# Fitting an antibody to an Enterococcus DUF1659 protein

This site poses a mixed chemical problem. A binder must meet a cluster of lysines, then accommodate a nonpolar helix end with exposed backbone and an acidic residue close by. The target is a DUF1659 domain-containing protein from Enterococcus, and the binder is an antibody Fv.

Target: MKTLDSTKLTVVLKEPGVEKTKKQNLANITPNPEEAQIFDLGDILASFAPDATICESVIKTEQVSYRK

Starting design: VH: EVQLQQFGAELVKPGASVKISCKASGYTFTDHDMDWVKQSHGKSLEWIGDIDPDDGATVYNQKFKGKATLTVDKSSSTAYMELRSLTSEDTAIYYCAREEPFQLLHWGQGTSVTVSS VL: DIVMTQSPSSLSVSAGEKVTMSCKSSQSLYDKKNGANFLAWYQQKPGQPPKLLISGASTRASGVPDRFTGSGSGTDFTLTISSVQAEDLAVYYCQNYYKGLYTFGAGTKLELK

The two are predicted to dock like this:
Amino acid sequence: MKTLDSTKLTVVLKEPGVEKTKKQNLANITPNPEEAQIFDLGDILASFAPDATICESVIKTEQVSYRK
Amino acid sequence: EVQLQQFGAELVKPGASVKISCKASGYTFTDHDMDWVKQSHGKSLEWIGDIDPDDGATVYNQKFKGKATLTVDKSSSTAYMELRSLTSEDTAIYYCAREEPFQLLHWGQGTSVTVSS
Amino acid sequence: DIVMTQSPSSLSVSAGEKVTMSCKSSQSLYDKKNGANFLAWYQQKPGQPPKLLISGASTRASGVPDRFTGSGSGTDFTLTISSVQAEDLAVYYCQNYYKGLYTFGAGTKLELK
Repeated sequence: MKTLDSTKLTVVLKEPGVEKTKKQNLANITPNPEEAQIFDLGDILASFAPDATICESVIKTEQVSYRK
Repeated sequence: EVQLQQFGAELVKPGASVKISCKASGYTFTDHDMDWVKQSHGKSLEWIGDIDPDDGATVYNQKFKGKATLTVDKSSSTAYMELRSLTSEDTAIYYCAREEPFQLLHWGQGTSVTVSS
Repeated sequence: DIVMTQSPSSLSVSAGEKVTMSCKSSQSLYDKKNGANFLAWYQQKPGQPPKLLISGASTRASGVPDRFTGSGSGTDFTLTISSVQAEDLAVYYCQNYYKGLYTFGAGTKLELK
């Protein structure tokens, strides 16, 4: 039996002039988000960050259990 | 729950180095930056720098460049700060804190570093 | 570098009184993009690490009593305690974020008479 246990998105934020990125995590999101939804969430989080901060990338992490 | 475990005290001699630890639990270690803050006796808080545990990238307060070095060990979920060339002015409490972007929500209890001959 | 100036350095008041303390920054902390100020307030009780009280100049952290109010914008910020309780004895620090760097003020110590 295959079970999707969790889905997490990690939005990587890049602020111009700052070498190190910052991460914002969104846990327990709806399973199987579409790519457009993922990019929209990244852009929304970037809009709340300082200055011209952009969403550089979004990392999706899934945990799946396989049980006999 | 989120916990940041630090040892309570370090006694060191002038001129030596010390490496203090901050063991994280209750969250995915690589998901959040780890920050370090100095508090001298009877004095204000000073931000030392932060480290991204995922790739080891750091930002330092200019005041602490050459004094502090931040590292992590992902396999043990532990952040480290090494202070070199210790003087009496380095005598302080040193906190680790987990960054929630733009502020510090979860703090360790601090390690008291005492530099004396 | 941003300089954060807190005043007064200490306050001595009776329980139930209103207190106000100031935090001033050498540069504006206002972000036009989102209409927010990147300033936080922390409470530090004796023998404890700092505890986040206020983020974004005016947003109380979870579990913080509503007698704590953060206000101000740009360069001038205020923490107000509307009716001081015994458990509010602490040092209060402001902290900013600016272009990858965090800076704390020197603190305001609150004592009861």

All structures and binding effects here come from prediction, and none from laboratory measurement. Numbering is sequential along each chain, and binder residues are marked VH or VL. Each round is compared with the reference, the best design so far.

## The lysine cluster and the light-chain loops

Problem: VH D33 forms salt bridges with target K20 and K22. VL N34 packs against target F48 and hydrogen-bonds to the backbone of F48 and A49. Would VH D33->L with VL N34->F be a predicted upgrade?

Solution: No, a large downgrade, with no reliable pose. Both swaps remove polar groups, which plausibly leaves charges and backbone without partners.

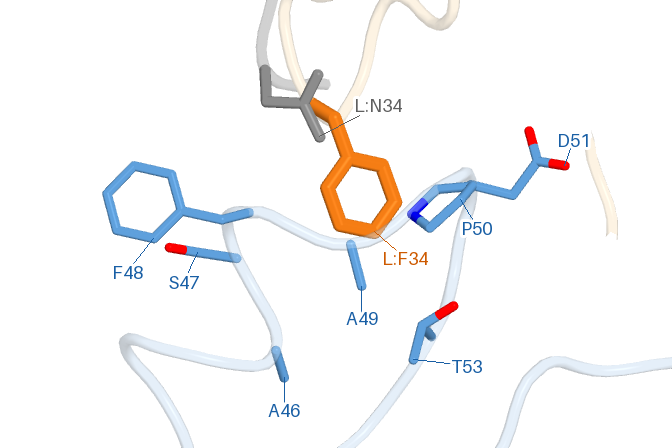
VL N34->F is overlaid on the reference pose near target F48 and A49, with the old side chain gray, the new one orange and the target blue. Each close-up shows one of several predicted models, with close polar atoms joined by dashes; some don't hold up in repeat predictions, and the text doesn't count them.

Problem: VH A57 rests against target K20, and VL K99 grazes target E15 and V18. Is VH A57->L with VL K99->L predicted to bind more strongly, more weakly or the same?

Solution: Much more weakly, and its placement is uncertain. Crowding near target K20 or losing a positive charge near E15 could be responsible.

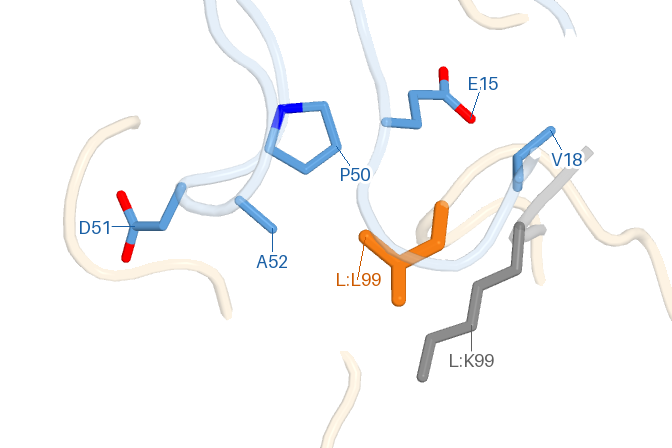
VL K99->L is shown with target E15 and V18.

Problem: VH D54 pairs with target K23, while VL N34 holds the backbone at target F48 and A49. Would you expect VH D54->S with VL N34->W to loosen the hold?

Solution: Yes, the predicted hold loosens sharply, and no pose is convincing. Serine lacks the charge and tryptophan is far bulkier than asparagine, so either may be costly.

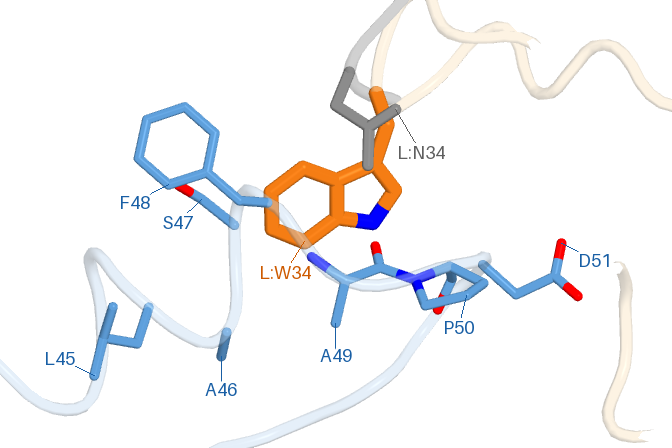
VL N34->W is overlaid on the reference pose near target F48 and A49.

Problem: VL D31 touches target P50 and bonds to the backbone of target D51, close to that residue's like charge. VL G100 skims target E15 and V18. On a budget covering only predicted improvements, does VL D31->V with VL G100->D qualify?

Solution: It doesn't; predicted binding falls steeply, without a dependable pose. Valine's side chain cannot hydrogen-bond, and the new aspartate may repel target E15.

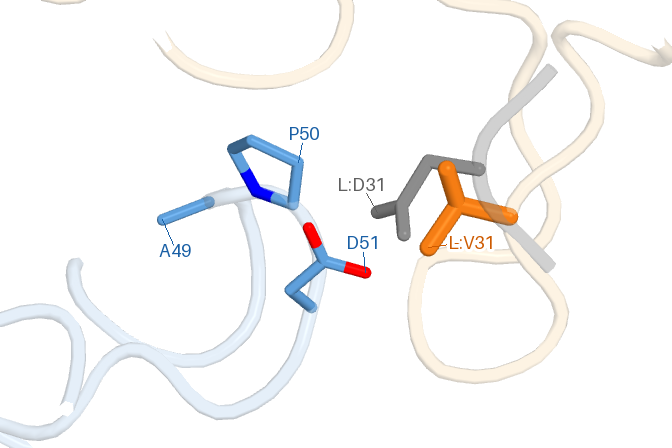
VL D31->V is shown with target A49, P50 and D51.

## Around CDR-H2

Problem: VH D52 lies against target K20 and forms a salt bridge with K23. Suppose someone swaps in VH D52->Y alone. Is that an upgrade in the prediction?

Solution: No, a downgrade, and the pose is uncertain. In this setting, the ring apparently fails to make up for the lost charge.

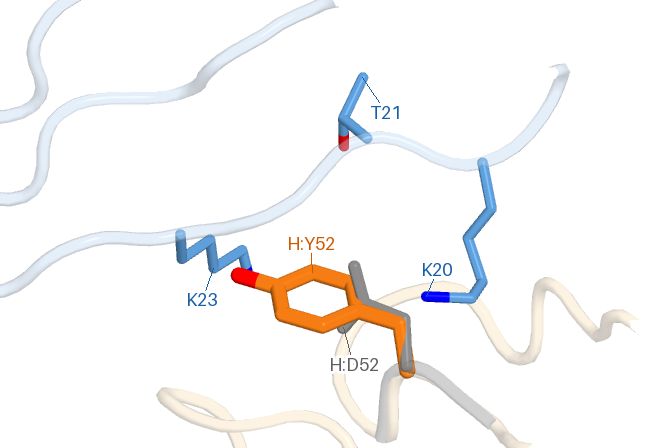
VH D52->Y is overlaid on the reference pose near target K20 and K23.

Problem: VH A57 contacts target K20, and VH F102 packs against target K22, A49 and P50. Where does VH A57->Y with VH F102->L belong: stronger, weaker or unchanged?

Solution: It is a far weaker predicted binder, with no trustworthy placement. Tyrosine may crowd target K20, or leucine may cover less surface than the ring it replaces.

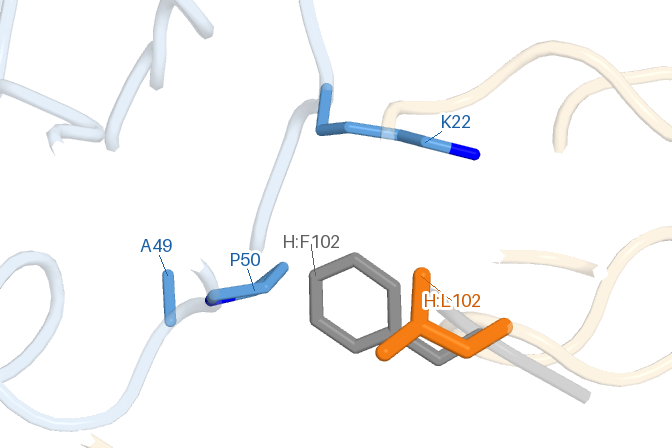
VH F102->L is shown with target K22, A49 and P50.

Problem: VH D52 still meets target K20 and K23, while VL L29 makes no lasting target contact. Should VH D52->Y with VL L29->Y loosen the hold?

Solution: No, the predicted hold tightens, and this pair becomes the reference. VH Y52 packs on target K23 and hydrogen-bonds to N25, while VH D55 takes over the K23 salt bridge from VH D54. Since VH D52->Y alone does worse, VL Y29 makes the difference here. It has no steady target contact, however, so the contacts don't explain why.

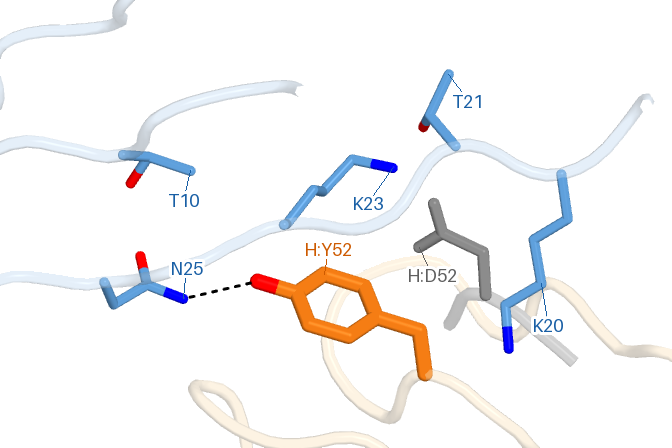
VH D52->Y is shown with target K20, K23 and N25.

## CDR-L1 and CDR-L3

Problem: VL N34 touches target F48 and bonds to the A49 backbone, and VL Y102 just reaches target K22. Does VL N34->K with VL Y102->P earn a place in the budget?

Solution: It doesn't; expected binding drops heavily, and no clear pose emerges. Lysine may fit the helix end poorly, or proline may distort CDR-L3.

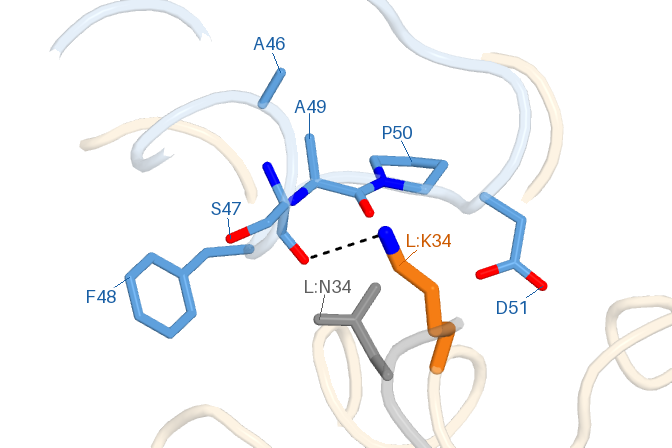
VL N34->K is shown with target F48 and A49.

Problem: VL F38 packs against target A49 and P50. VL Y97 touches target P50 and hydrogen-bonds to E15. Would VL F38->Y with VL Y97->M be an upgrade?

Solution: No, a large predicted downgrade. VL Y38 keeps only target P50, and VL M97 merely brushes E15. The lost packing and hydrogen bond probably outweigh a new bond from VL K33 to the target S47 backbone.

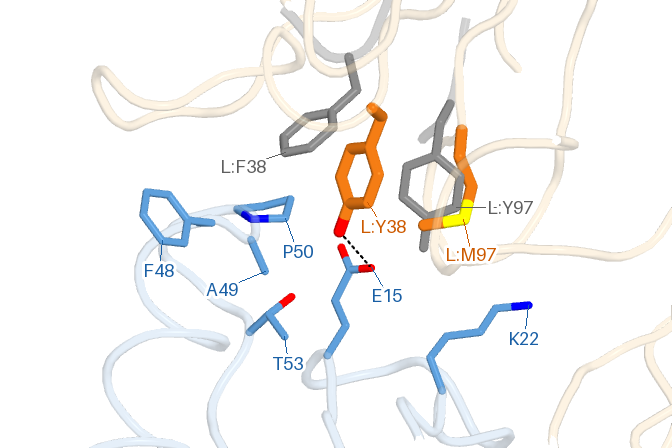
VL F38->Y and VL Y97->M are shown with target E15, A49 and P50.

## CDR-H2 and CDR-H3

Problem: VH V59 rests on target K20, and VH P101 on target Q24. Does VH V59->I with VH P101->F make a stronger, weaker or unchanged binder?

Solution: A stronger one in the prediction, and the new reference. VH I59 stays on target K20, while VH F101 keeps target Q24 and also reaches F48 and A49. Wider nonpolar contact is a likely reason, though neither swap is tested alone.

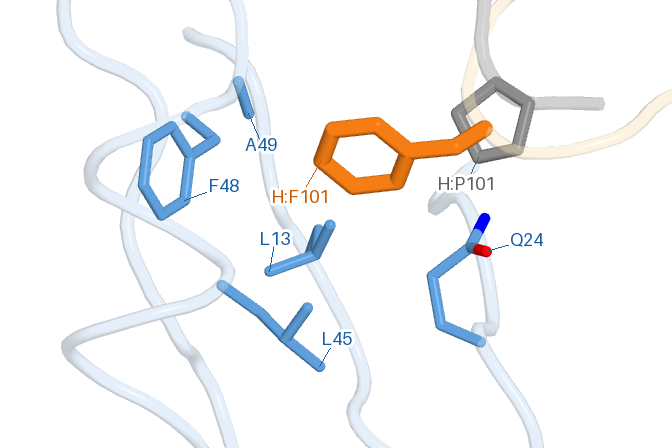
VH P101->F is shown with target Q24, F48 and A49.

Problem: VH Y52 engages target K23 and N25, and VL Y30 lightly touches target D51. Would you expect VH Y52->I with VL Y30->K to loosen the hold?

Solution: Yes, the modelled hold loosens greatly. VH I52 packs on target K20 instead, and VL K30 finds no steady partner. New hydrogen bonds elsewhere, to target Q24 and N25, seem not to compensate.

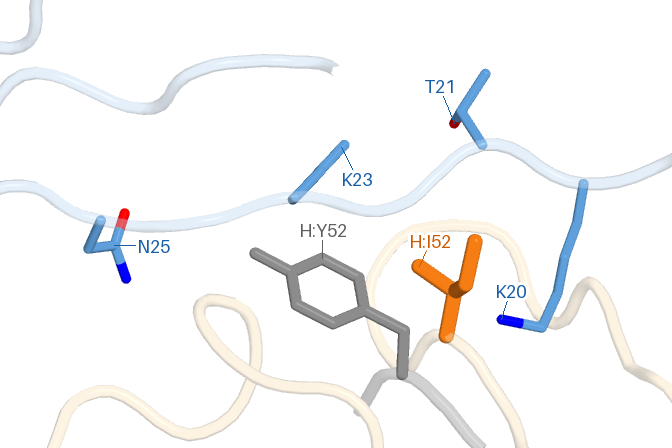
VH Y52->I is shown with target K20, K23 and N25.

Problem: VH Y52 meets target K23 and N25 as before, and VL G100 grazes target E15 and V18. Is VH Y52->I with VL G100->S worth funding?

Solution: It isn't; predicted binding goes far down, with no settled pose. Two poor results share isoleucine, suggesting that the tyrosine's reach and hydroxyl matter, though both include a second swap.

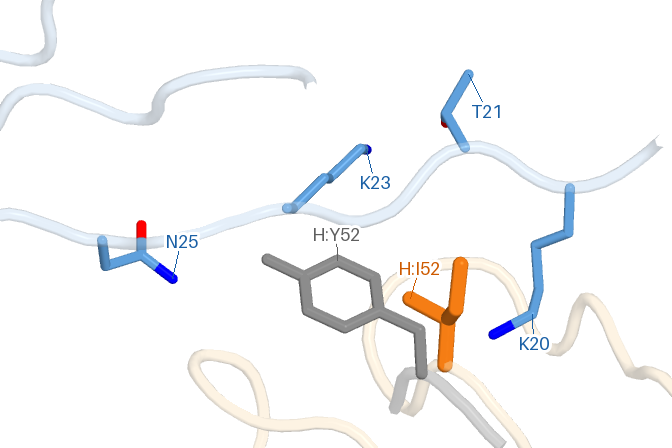
VH Y52->I is shown with target K20, T21, K23 and N25.

## CDR-L1 at the helix end

Problem: VL D31 packs against target D51 and bonds to its backbone. Suppose someone swaps in VL D31->N. Is that an upgrade?

Solution: Yes, a predicted upgrade, and it becomes the reference. VL N31 bonds to the backbone of target S47 and A49, while VL Y29 and Y30 gain contacts with target D51. The amide can donate hydrogen bonds and carries no charge, which probably lets the loop settle beside that acid.

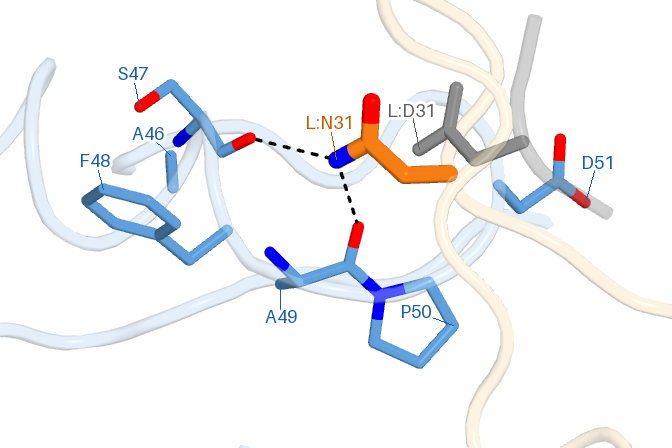
VL D31->N is shown with target S47, A49 and D51.

Problem: VH F101 covers target Q24, F48 and A49, and VL N31 bonds to the target S47 and A49 backbone. Which bin fits VH F101->L with VL N31->D: stronger, weaker or unchanged?

Solution: Weaker, by prediction. VH L101 keeps only target Q24, VL D31 makes just glancing contacts, and VL Y29 and Y30 lose their hold on target D51. Both swaps may contribute.

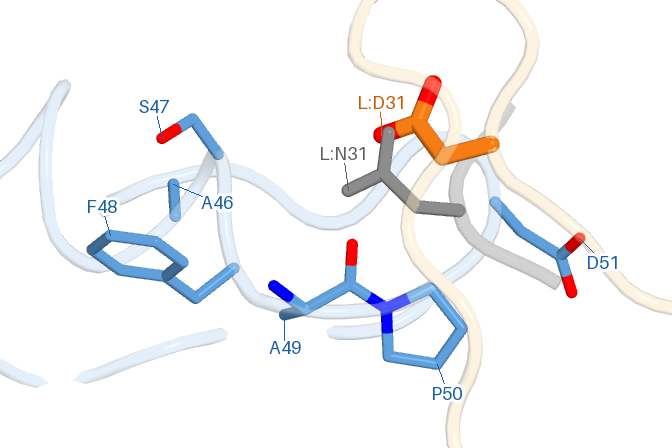
VL N31->D is shown with target S47, A49 and D51.

Problem: VH A57 packs on target K20 and bonds to it through its own backbone, while VL N31 holds target S47 and A49. Should VH A57->S with VL N31->D loosen the hold?

Solution: Yes, it is predicted to loosen. VH S57 keeps the packing but loses the bond. VL D31 sits near the like charge of target D51, and VL Y30 and K32 lose their backbone bonds to it, which is consistent with repulsion.

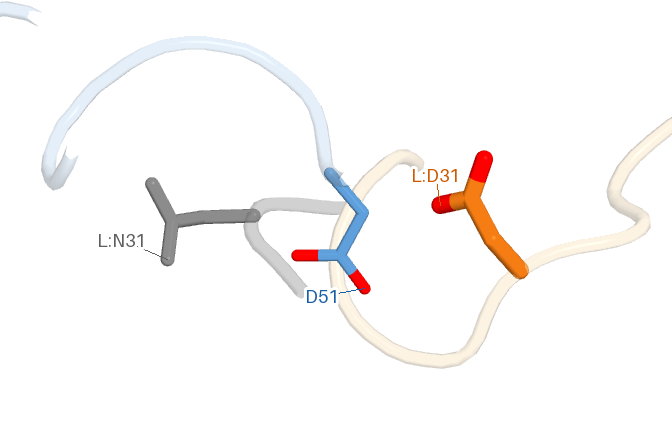
VL N31->D is shown near target D51, with the old binder overlaid on the new pose.

## What the target wants

The best design carries VH D52->Y, V59->I and P101->F with VL L29->Y and D31->N. It is predicted to bind far better than the start, with a confidently modelled interface.

Best design: VH: EVQLQQFGAELVKPGASVKISCKASGYTFTDHDMDWVKQSHGKSLEWIGDIYPDDGATIYNQKFKGKATLTVDKSSSTAYMELRSLTSEDTAIYYCAREEFFQLLHWGQGTSVTVSS VL: DIVMTQSPSSLSVSAGEKVTMSCKSSQSYYNKKNGANFLAWYQQKPGQPPKLLISGASTRASGVPDRFTGSGSGTDFTLTISSVQAEDLAVYYCQNYYKGLYTFGAGTKLELK

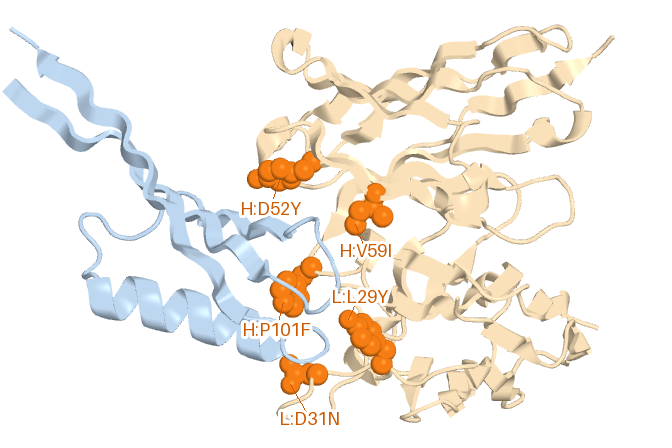
The whole final complex shows the target in pale blue, the binder in pale orange and the changed side chains as orange spheres.

The predictions favor acids facing the target's lysines: VH D31 for K8, VH D33 and D50 for K20, VH D50 and E99 for K22, and VH D55 for K23. Small VH A57 and nonpolar VH I59 sit against target K20. Tyrosine at VH 52 suits target K23 and N25, but is favored only alongside VL Y29, which ends up touching target E15, P50 and D51.

Across target F48, A49 and P50, the predictions favor aromatic rings at VH 101, VH 102 and VL 38, with VL Y97 also bonding to target E15. The exposed backbone nearby suits a neutral amide at VL 31.

The clearest thing to avoid is an acid at VL 31, beside target D51. Variants that enlarge VH A57, replace VL N34 or G100, or trade interface rings for aliphatic side chains also fare poorly in prediction, although that evidence comes only from paired swaps.